# Editing a minibinder against a Chryseobacterium DUF6759 domain-containing protein

Target, a DUF6759 domain-containing protein from Chryseobacterium: MNPAAQTEREYQALIKTYKPETTDVLNSLLNDSSNSPNVSVSVENKSNCNMVLTISGNNYFKKIPIAANKTGSAMVPKNQNYNLSGMLCNSVYQKTKYIAGSFSIKLSN

Starting minibinder, 64 residues: VKEEDLQELLKWLNTMDGGDEVAANMFAKLDKMSPEARDAYLKDKIGRYKKYMAELGEEEIKLH

Here is the predicted structure of the unmutated complex.
């Protein structure tokens, strides 16, 4: 099975039980106080394929299904390193990043 | 409330996964408010949005 097909299967399985964390991020940004130990990580999927973003860090692990041509987001504890990974169609994305403030990535291929 | 600021907020929500639901919930709340409460509510949300965007780090990556 090719990686793009496996990614689509994972995406479809996740959306069956996934509560959109982007809604939680948006509610946090628009409604909560500014004294949060968390910051937002946003990933824009600039492709025609669905994707799954994996975010892992110290005491943090999350998989975010992101529809084609949409932005997915999560709130993560600030001031630590994270591994961000996923497949954009047939291309691999992986990055280790120290996150101290809210951050947005536009991924294209 | 400036119309262009509201439209910028709504456009941003439209790009977000789940943002249309957030926008619909905002409008549902606005329908239940007095004109004064609507203005204050929107000014607050636009202000929070502008602060977030001013502080946001951005990166663009093309994969091969």
């Amino acid at each position: 099975m090719n990686p793009a097909a496996q990614t689509e299967r994972e995406y479809q399985a996740l959306i069956k039980t996934y509560k959109p964390e982007t809604t939680d991020v948006l509610n946090s940004l628009l409604n909560d106080s500014s004294n949060s130990p968390n910051v937002s990580v946003s990933v824009e999927n600039k492709s025609n394929c669905n994707m799954v973003l994996t975010i892992s860090g110290n005491n943090y692990f999350k998989k975010i299904p992101i529809a084609a041509n949409k932005t997915g987001s999560a709130m993560v504890p600030k001031n630590q390193n994270y591994n961000l990974s996923g497949m954009l169609c047939n291309s691999v994305y992986q990055k280790t990043k120290y996150i101290a403030g809210s951050f947005s990535i536009k991924l294209s291929n | 409330v400036k119309e262009e600021d509201l439209q910028e907020l709504l456009k941003w929500l439209n790009t977000m996964d789940g943002g249309d639901e957030v926008a619909a919930n905002m409008f549902a709340k606005l329908d239940k408010m007095s004109p004064e409460a609507r203005d204050a509510y929107l000014k607050d949300k636009i202000g929070r949005y502008k602060k977030y965007m001013a502080e946001l780090g951005e990166e663009e990556i093309k994969l091969h």

All structures here are computed, and every binding outcome is a prediction from a modelled interface, not a measurement.

## Step 1: V22I, D44E, E59R, L63A

Binder V22, in helix 2, rests on target T23 and L26, while D44 grazes target L30. In the binder's strand, E59 forms a salt bridge with target K95, and L63 lies against target L88, S91 and Y93.

The predicted binding call is about no change, so the starting design remains the incumbent. I22 shifts to target N27, R59 trades the bridge for target F103 and I105, and A63 loses target L88. The strand stays paired, which may explain the tolerance.

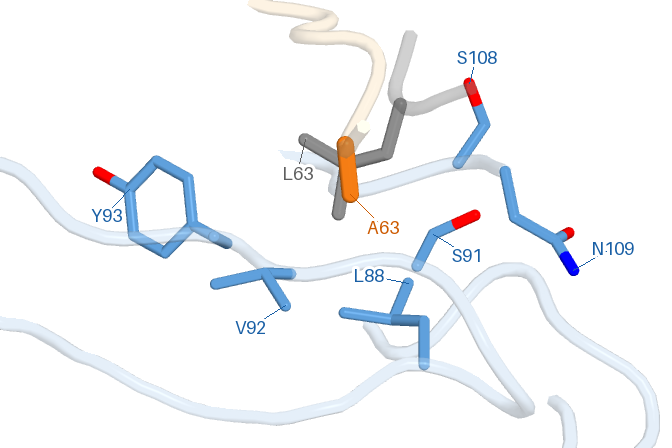
L63A near target L88, S91 and Y93, with the old side chain gray, the new one orange and target residues blue. Throughout, dashed lines are the polar contacts of just the one model drawn; only those that persist from model to model count as bonds in the text.

## Step 2: L13M, K45R

L13, in helix 1, touches target L26. K45, in helix 3, hydrogen-bonds to target N31 and the L30 backbone.

Carrying these edits, the modelled complex appears less stable than the incumbent. M13 finds no lasting contact and R45 loses the backbone bond; either could be responsible.

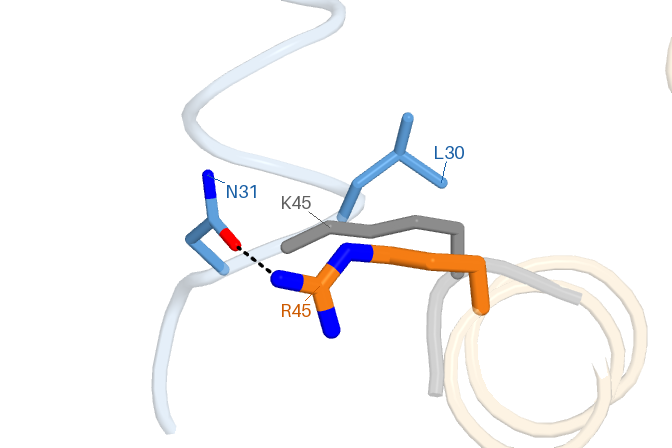
K45R beside target L30 and N31.

## Step 3: E4K, E36A

Neither E4 in helix 1 nor E36 in helix 3 keeps contact with the target.

Predicted recognition is intact, and the incumbent stays. The replacements also sit clear of the target, which probably explains why their charges matter little.

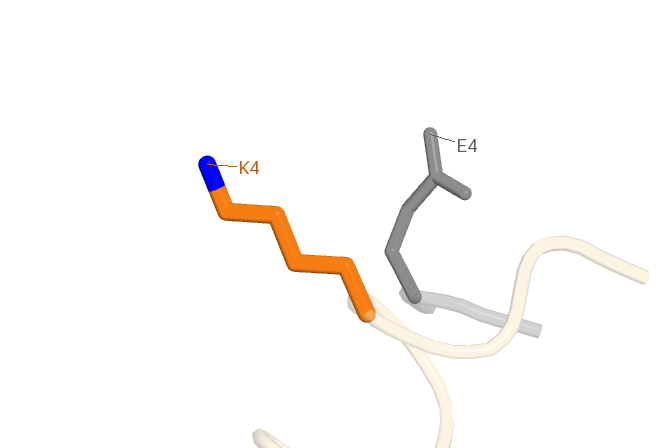
E4K, with no target residue close enough to draw.

## Step 4: W12M, D17S, K51H, Y52V

W12, in helix 1, covers target L26 and L29, and loop residue D17 pairs backbones with target T71. In helix 3, K51 skims target S34, while Y52 touches target L29 and hydrogen-bonds to S40.

One would expect this variant to bind more weakly than the incumbent. No reliable bound arrangement emerges. Removing both aromatic rings from target L29 is a plausible cause.

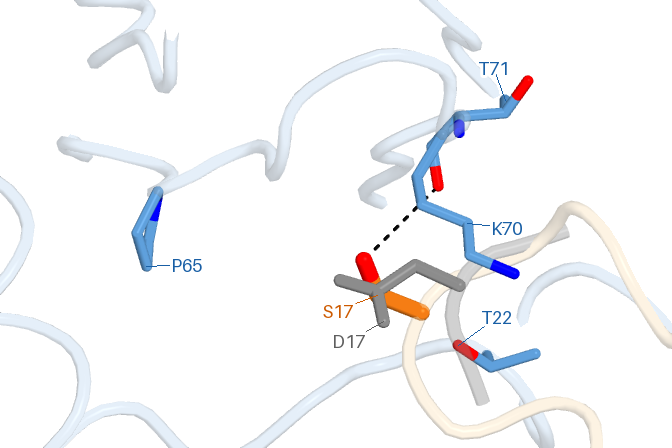
D17S near target T22, K70 and T71.

## Step 5: W12M, Y52W

These edits replace the same two rings over target L29.

The computed call is a loss, again without a trustworthy placement. Tryptophan keeps position 52 aromatic but lacks the hydroxyl that reaches target S40. Its effect cannot be separated from that of W12M.

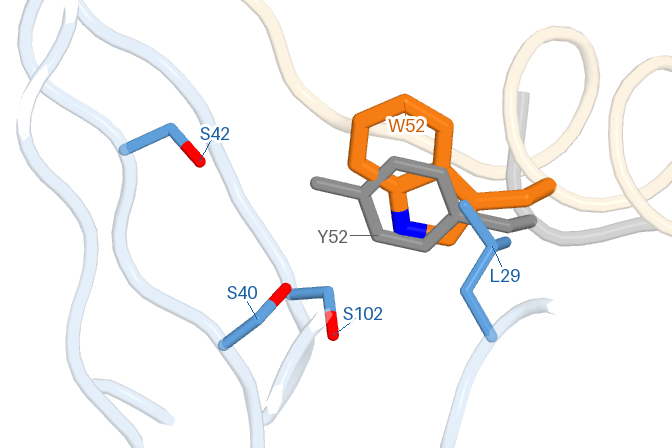
Y52W near target L29 and S40.

## Step 6: K45E, R48K, Y52R, L56T

K45 and R48 hydrogen-bond to the target backbone at L30, and R48 also at D32. Y52 spans target L29 and S40, and loop residue L56 lies along target S102 to S104.

The complex is predicted to be less stable, and its geometry is uncertain. Reversing a charge while removing an aromatic ring and a leucine may disturb too much at once.

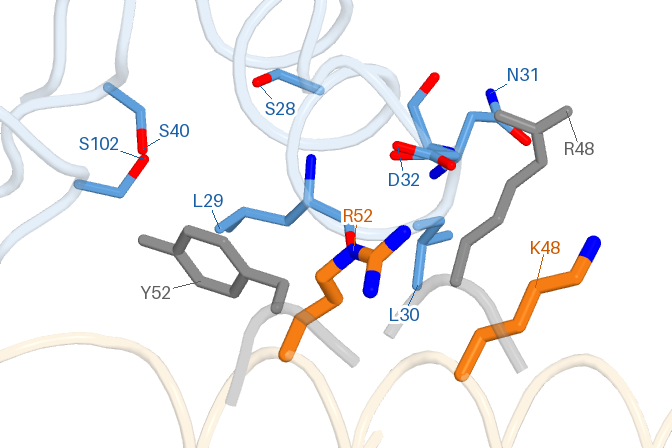
Y52R and R48K near target L29 to D32 and S40.

## Step 7: W12F, E59P

W12 sits on target L26 and L29. Besides bridging to target K95, E59 makes backbone hydrogen bonds with target S104 and K106.

Predicted recognition is poorer, with no dependable docking. Proline lacks the amide hydrogen used in strand pairing, and phenylalanine offers less surface than tryptophan, so both are suspects.

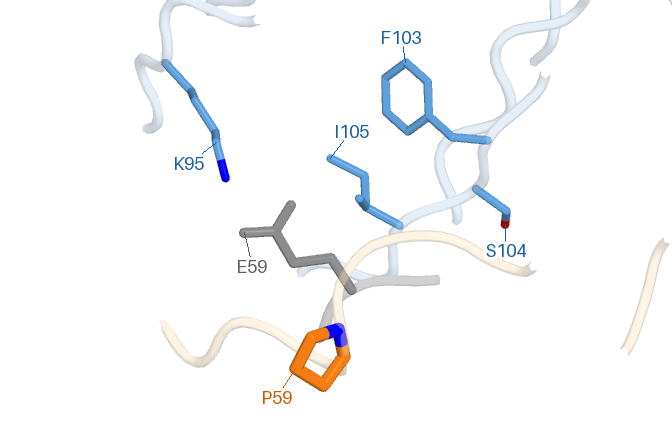
E59P near target K95, F103, S104 and I105.

## Step 8: T15S, R48K

T15, at the end of helix 1, only brushes target K70 and T71. R48 touches target L30 and N31 and bonds to the L30 and D32 backbones.

One would expect tighter binding, and this variant becomes the incumbent. S15 gains a backbone hydrogen bond with target T71, perhaps because losing a methyl allows a closer approach. K48 keeps only its contact with target L30, so the arginine's bonds seem dispensable.

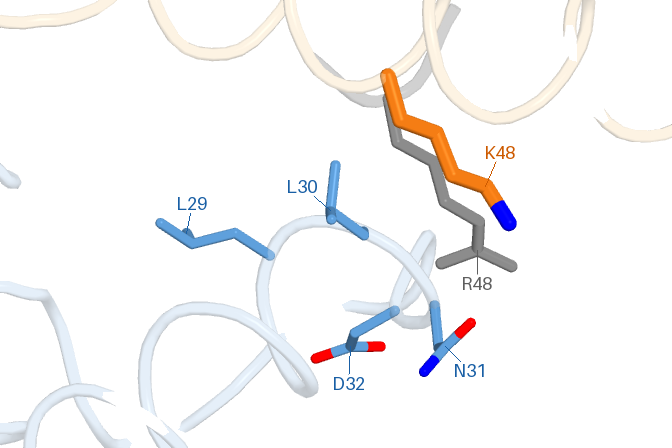
R48K beside target L29 to D32.

## Step 9: G19F, I61V

G19, in helix 2, grazes target L26. Strand residue I61 nestles against target Y93, I105 and L107.

The predicted call is a loss. F19 finds no stable partner, and the shorter V61 keeps its backbone pairing but loses target I105. Thinner packing or poor accommodation of the ring could contribute.

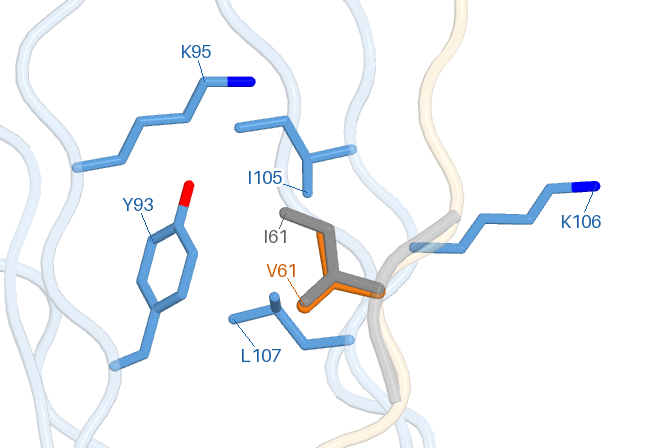
I61V near target Y93, I105 and L107.

## Step 10: M16E, D17Q, E59N, I61K

Loop residue M16 touches target T22, L26 and T71, and D17 pairs with target T71. E59 bridges to target K95 and K97, and I61 covers target Y93, I105 and L107.

The modelled complex appears less stable, and the binder sits differently. E16 and K61 hold no contacts, Q17 skims target T23, and N59 ends up near target I15, Y18 and P20. Charges at two hydrophobic contacts probably disfavor the original arrangement.

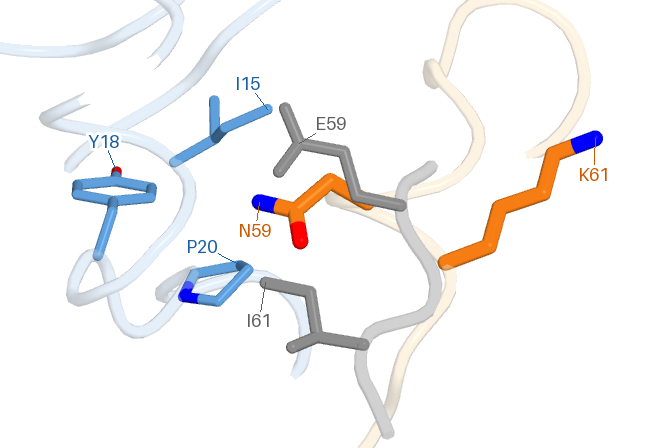
E59N and I61K near target I15, Y18 and P20, with the old binder laid onto the new pose.

## Step 11: D17S, Y49I

D17 pairs backbones with target T71, and Y49, in helix 3, lightly touches target L30.

Predicted recognition is poorer. Yet S17 adds a hydrogen bond to the target T71 backbone and I49 settles against target L30, so the contacts do not explain the result.

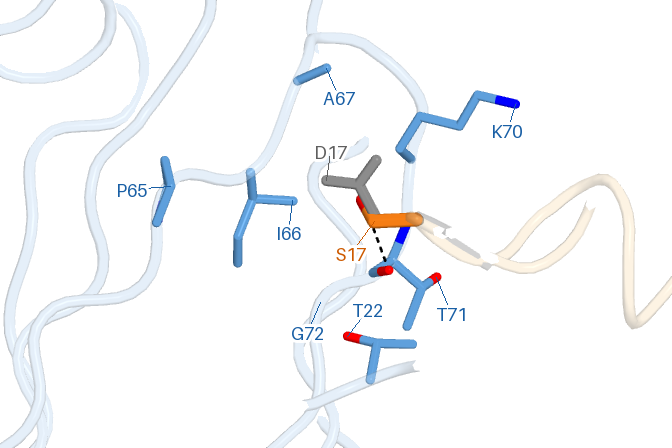
D17S near target A67, K70 and T71.

## Step 12: N14K, D17E

N14, in helix 1, hydrogen-bonds through its backbone to target K70, next to D17's pairing with target T71.

This variant is expected to bind more tightly and becomes the incumbent. Both bonds survive, and E17 now touches target T22 and K70 and bonds to the A67 backbone. Glutamate's extra reach plausibly helps, though K14 may share the credit.

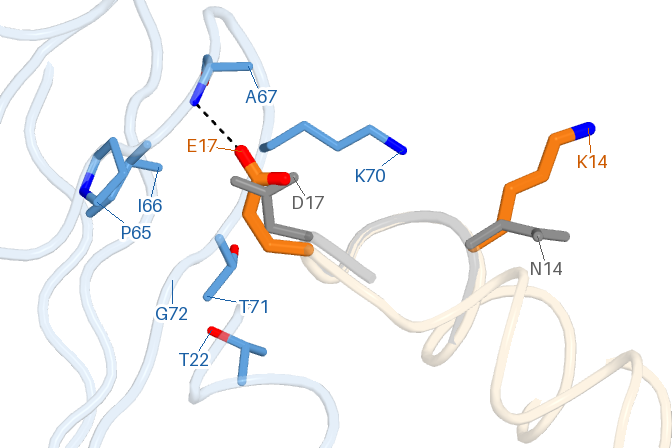
D17E and N14K near target T22, A67, K70 and T71.

## Step 13: E21Q, E58A, E59D, K62R

E21, in helix 2, grazes target T23. Along the strand, E58 brushes target S104, E59 bridges to target K95, and K62 skims target S108 and N109.

The computed call is a large loss. Q21 drifts clear, but D59 keeps the bridge and pairing, and R62 bonds to the target N109 backbone. These contacts leave the drop unexplained.

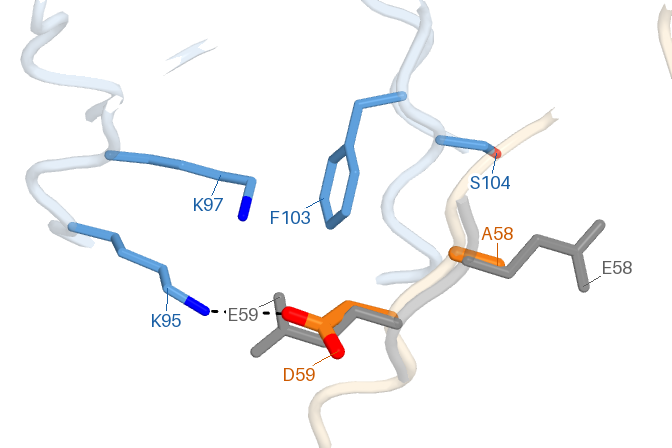
E59D and E58A near target K95, K97, F103 and S104.

## Step 14: L13V, E17Y

L13 rests on target L26, and E17 engages target T22, A67, K70 and T71.

The modelled complex appears much less stable. V13 still touches target L26. Y17 keeps the backbone pairing but turns toward target I15, Y18 and P20, leaving A67 and K70. That exchange may be costly, as may the shorter side chain at 13.

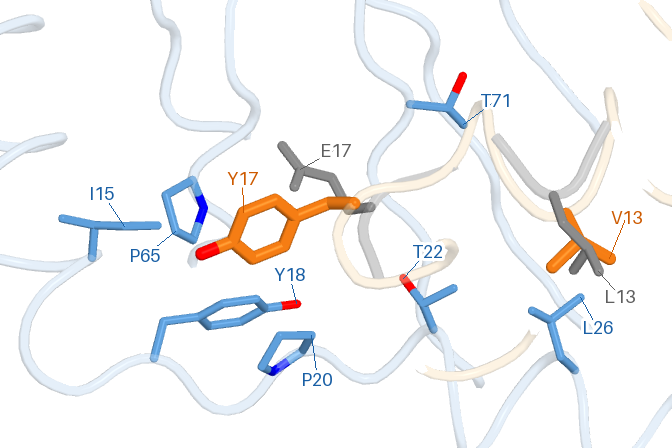
E17Y and L13V near target I15, Y18, P20 and L26.

## Step 15: I61V, L63F

I61 contacts target Y93, I105 and L107, and L63 contacts target L88, S91 and Y93.

Predicted recognition is about intact, and the incumbent stays. V61 loses target Y93 and I105, while F63 adds target V92. The larger ring may offset the smaller valine, or valine may cost little and G19F account for step 9.

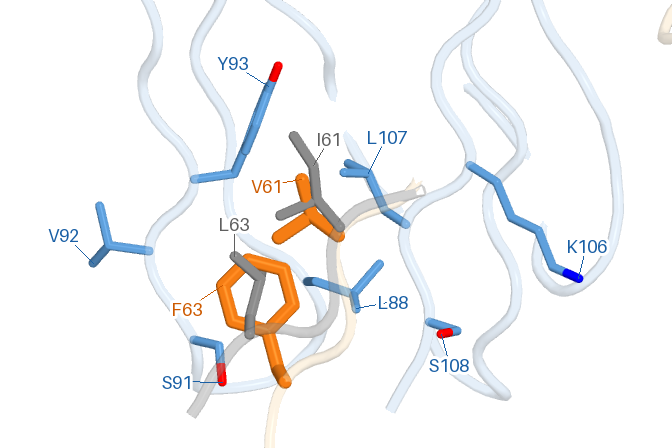
L63F and I61V near target L88, V92, Y93 and L107.

## Step 16: M16H, E17L, V22H, E58Y

M16 touches target T22, L26 and T71, and E17 reaches target A67, K70 and T71. V22 rests on target T23 and L26, and E58 grazes target S104.

One would expect far weaker binding. H22 bonds to target N27 and Y58 meets target S104 and K106, but H16 and L17 both let go of target T71. Releasing this loop anchor probably outweighs the additions.

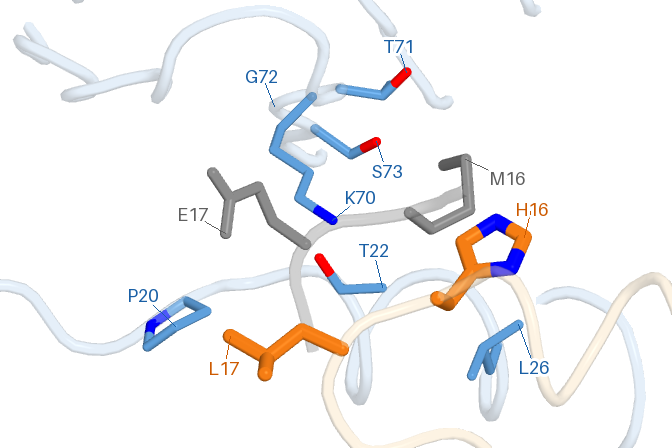
E17L and M16H near target T22, L26, K70 and T71.

## Step 17: K2A, V22P, Y49F, E55N

K2, near the N-terminus, has no lasting target contact. V22 touches target T23 and L26, while Y49 and E55 in helix 3 skim target L30 and S102, respectively.

The predicted call is a gain, giving a new incumbent. F49 meets target L29, P22 keeps only target T23, and W12 moves from target L26 to V25 and L29. A2 and N55 remain peripheral. Better hydrophobic cover of target L29 is a plausible reason, though no edit is isolated.

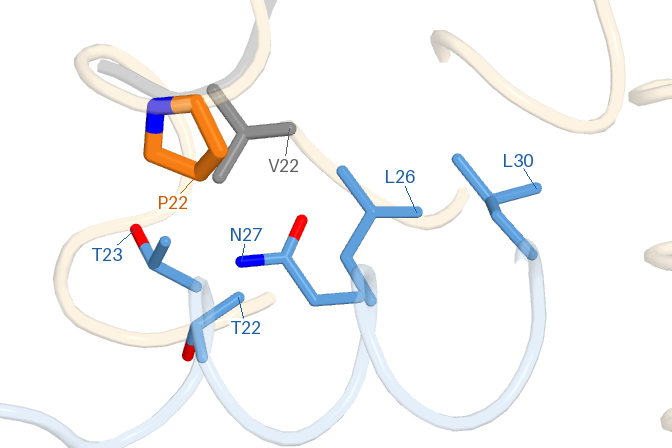
V22P near target T22, T23 and L26.

## Step 18: W12F, G57K

W12 lies on target V25 and L29, and G57, opening the strand, pairs backbones with target S102 and S104.

The modelled complex appears far less stable. F12 loses target V25, and F49 slips off target L29. K57 stays paired and adds target F103. The smaller ring may loosen the hydrophobic cluster, although replacing a flexible glycine could also strain the strand.

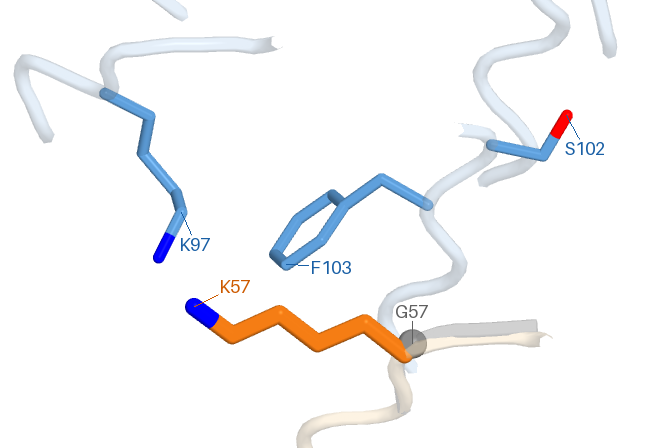
G57K near target K97, S102 and F103.

## Step 19: P22V, K48R

P22 touches target T23, and K48 lies against target L30 and D32.

Predicted recognition is poorer with these starting residues restored. V22 adds target T22, and R48 regains its bond to the target L30 backbone but leaves D32. Binder K51 also loses its salt bridge to target D32, which may explain the decline.

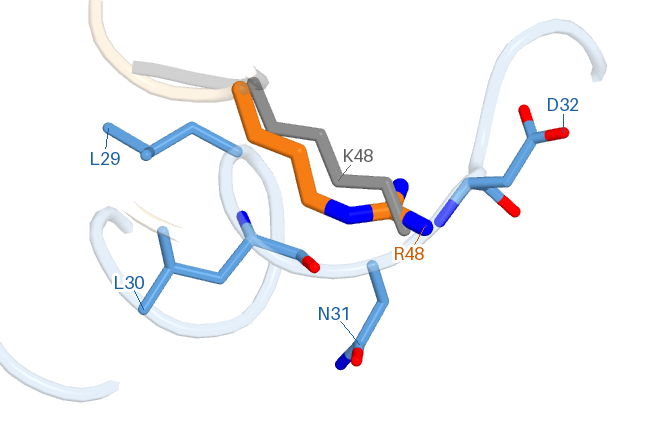
K48R beside target L29 to D32.

## The resulting design

The best design is the step 17 variant, carrying K2A, N14K, T15S, D17E, V22P, R48K, Y49F and E55N. It is predicted to bind far better than the start, with a confidently modelled interface.

Its sequence: VAEEDLQELLKWLKSMEGGDEPAANMFAKLDKMSPEARDAYLKDKIGKFKKYMANLGEEEIKLH

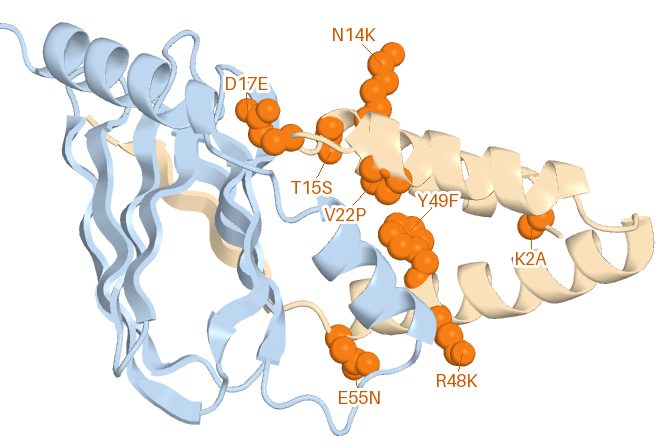
The whole final complex, with the target pale blue, the binder pale orange and side chains that differ from the start as orange spheres.

## What this target wants

The predictions favor hydrophobic cover of target V25, L26 and L29 by binder W12, L13, F49 and Y52, with Y52 also bonding to target S40. Every variant replacing W12, L13 or Y52 fares worse, though always alongside other edits. Nearby, lysines at binder 45, 48 and 51 suit target L30 and D32, and arginine at 45 or 48 shows no advantage.

They also favor a loop held against target K70 and T71, with a small serine at binder 15, methionine at 16 and glutamate at 17. Variants with serine, glutamine, leucine or tyrosine at 17 all lose ground.

Finally, the models favor a binder strand, residues 57 to 63, paired with target S102 to S108. G57 and a hydrophobic residue at 61 appear worth keeping, whereas 63 tolerates alanine or phenylalanine in the combinations tried. E59 complements target K95 and K97, though its bridge seems less important than the backbone pairing. The changes to avoid, on these predictions, are proline within the strand, charges at 16 or 61, and smaller side chains in place of the aromatic rings over target L29.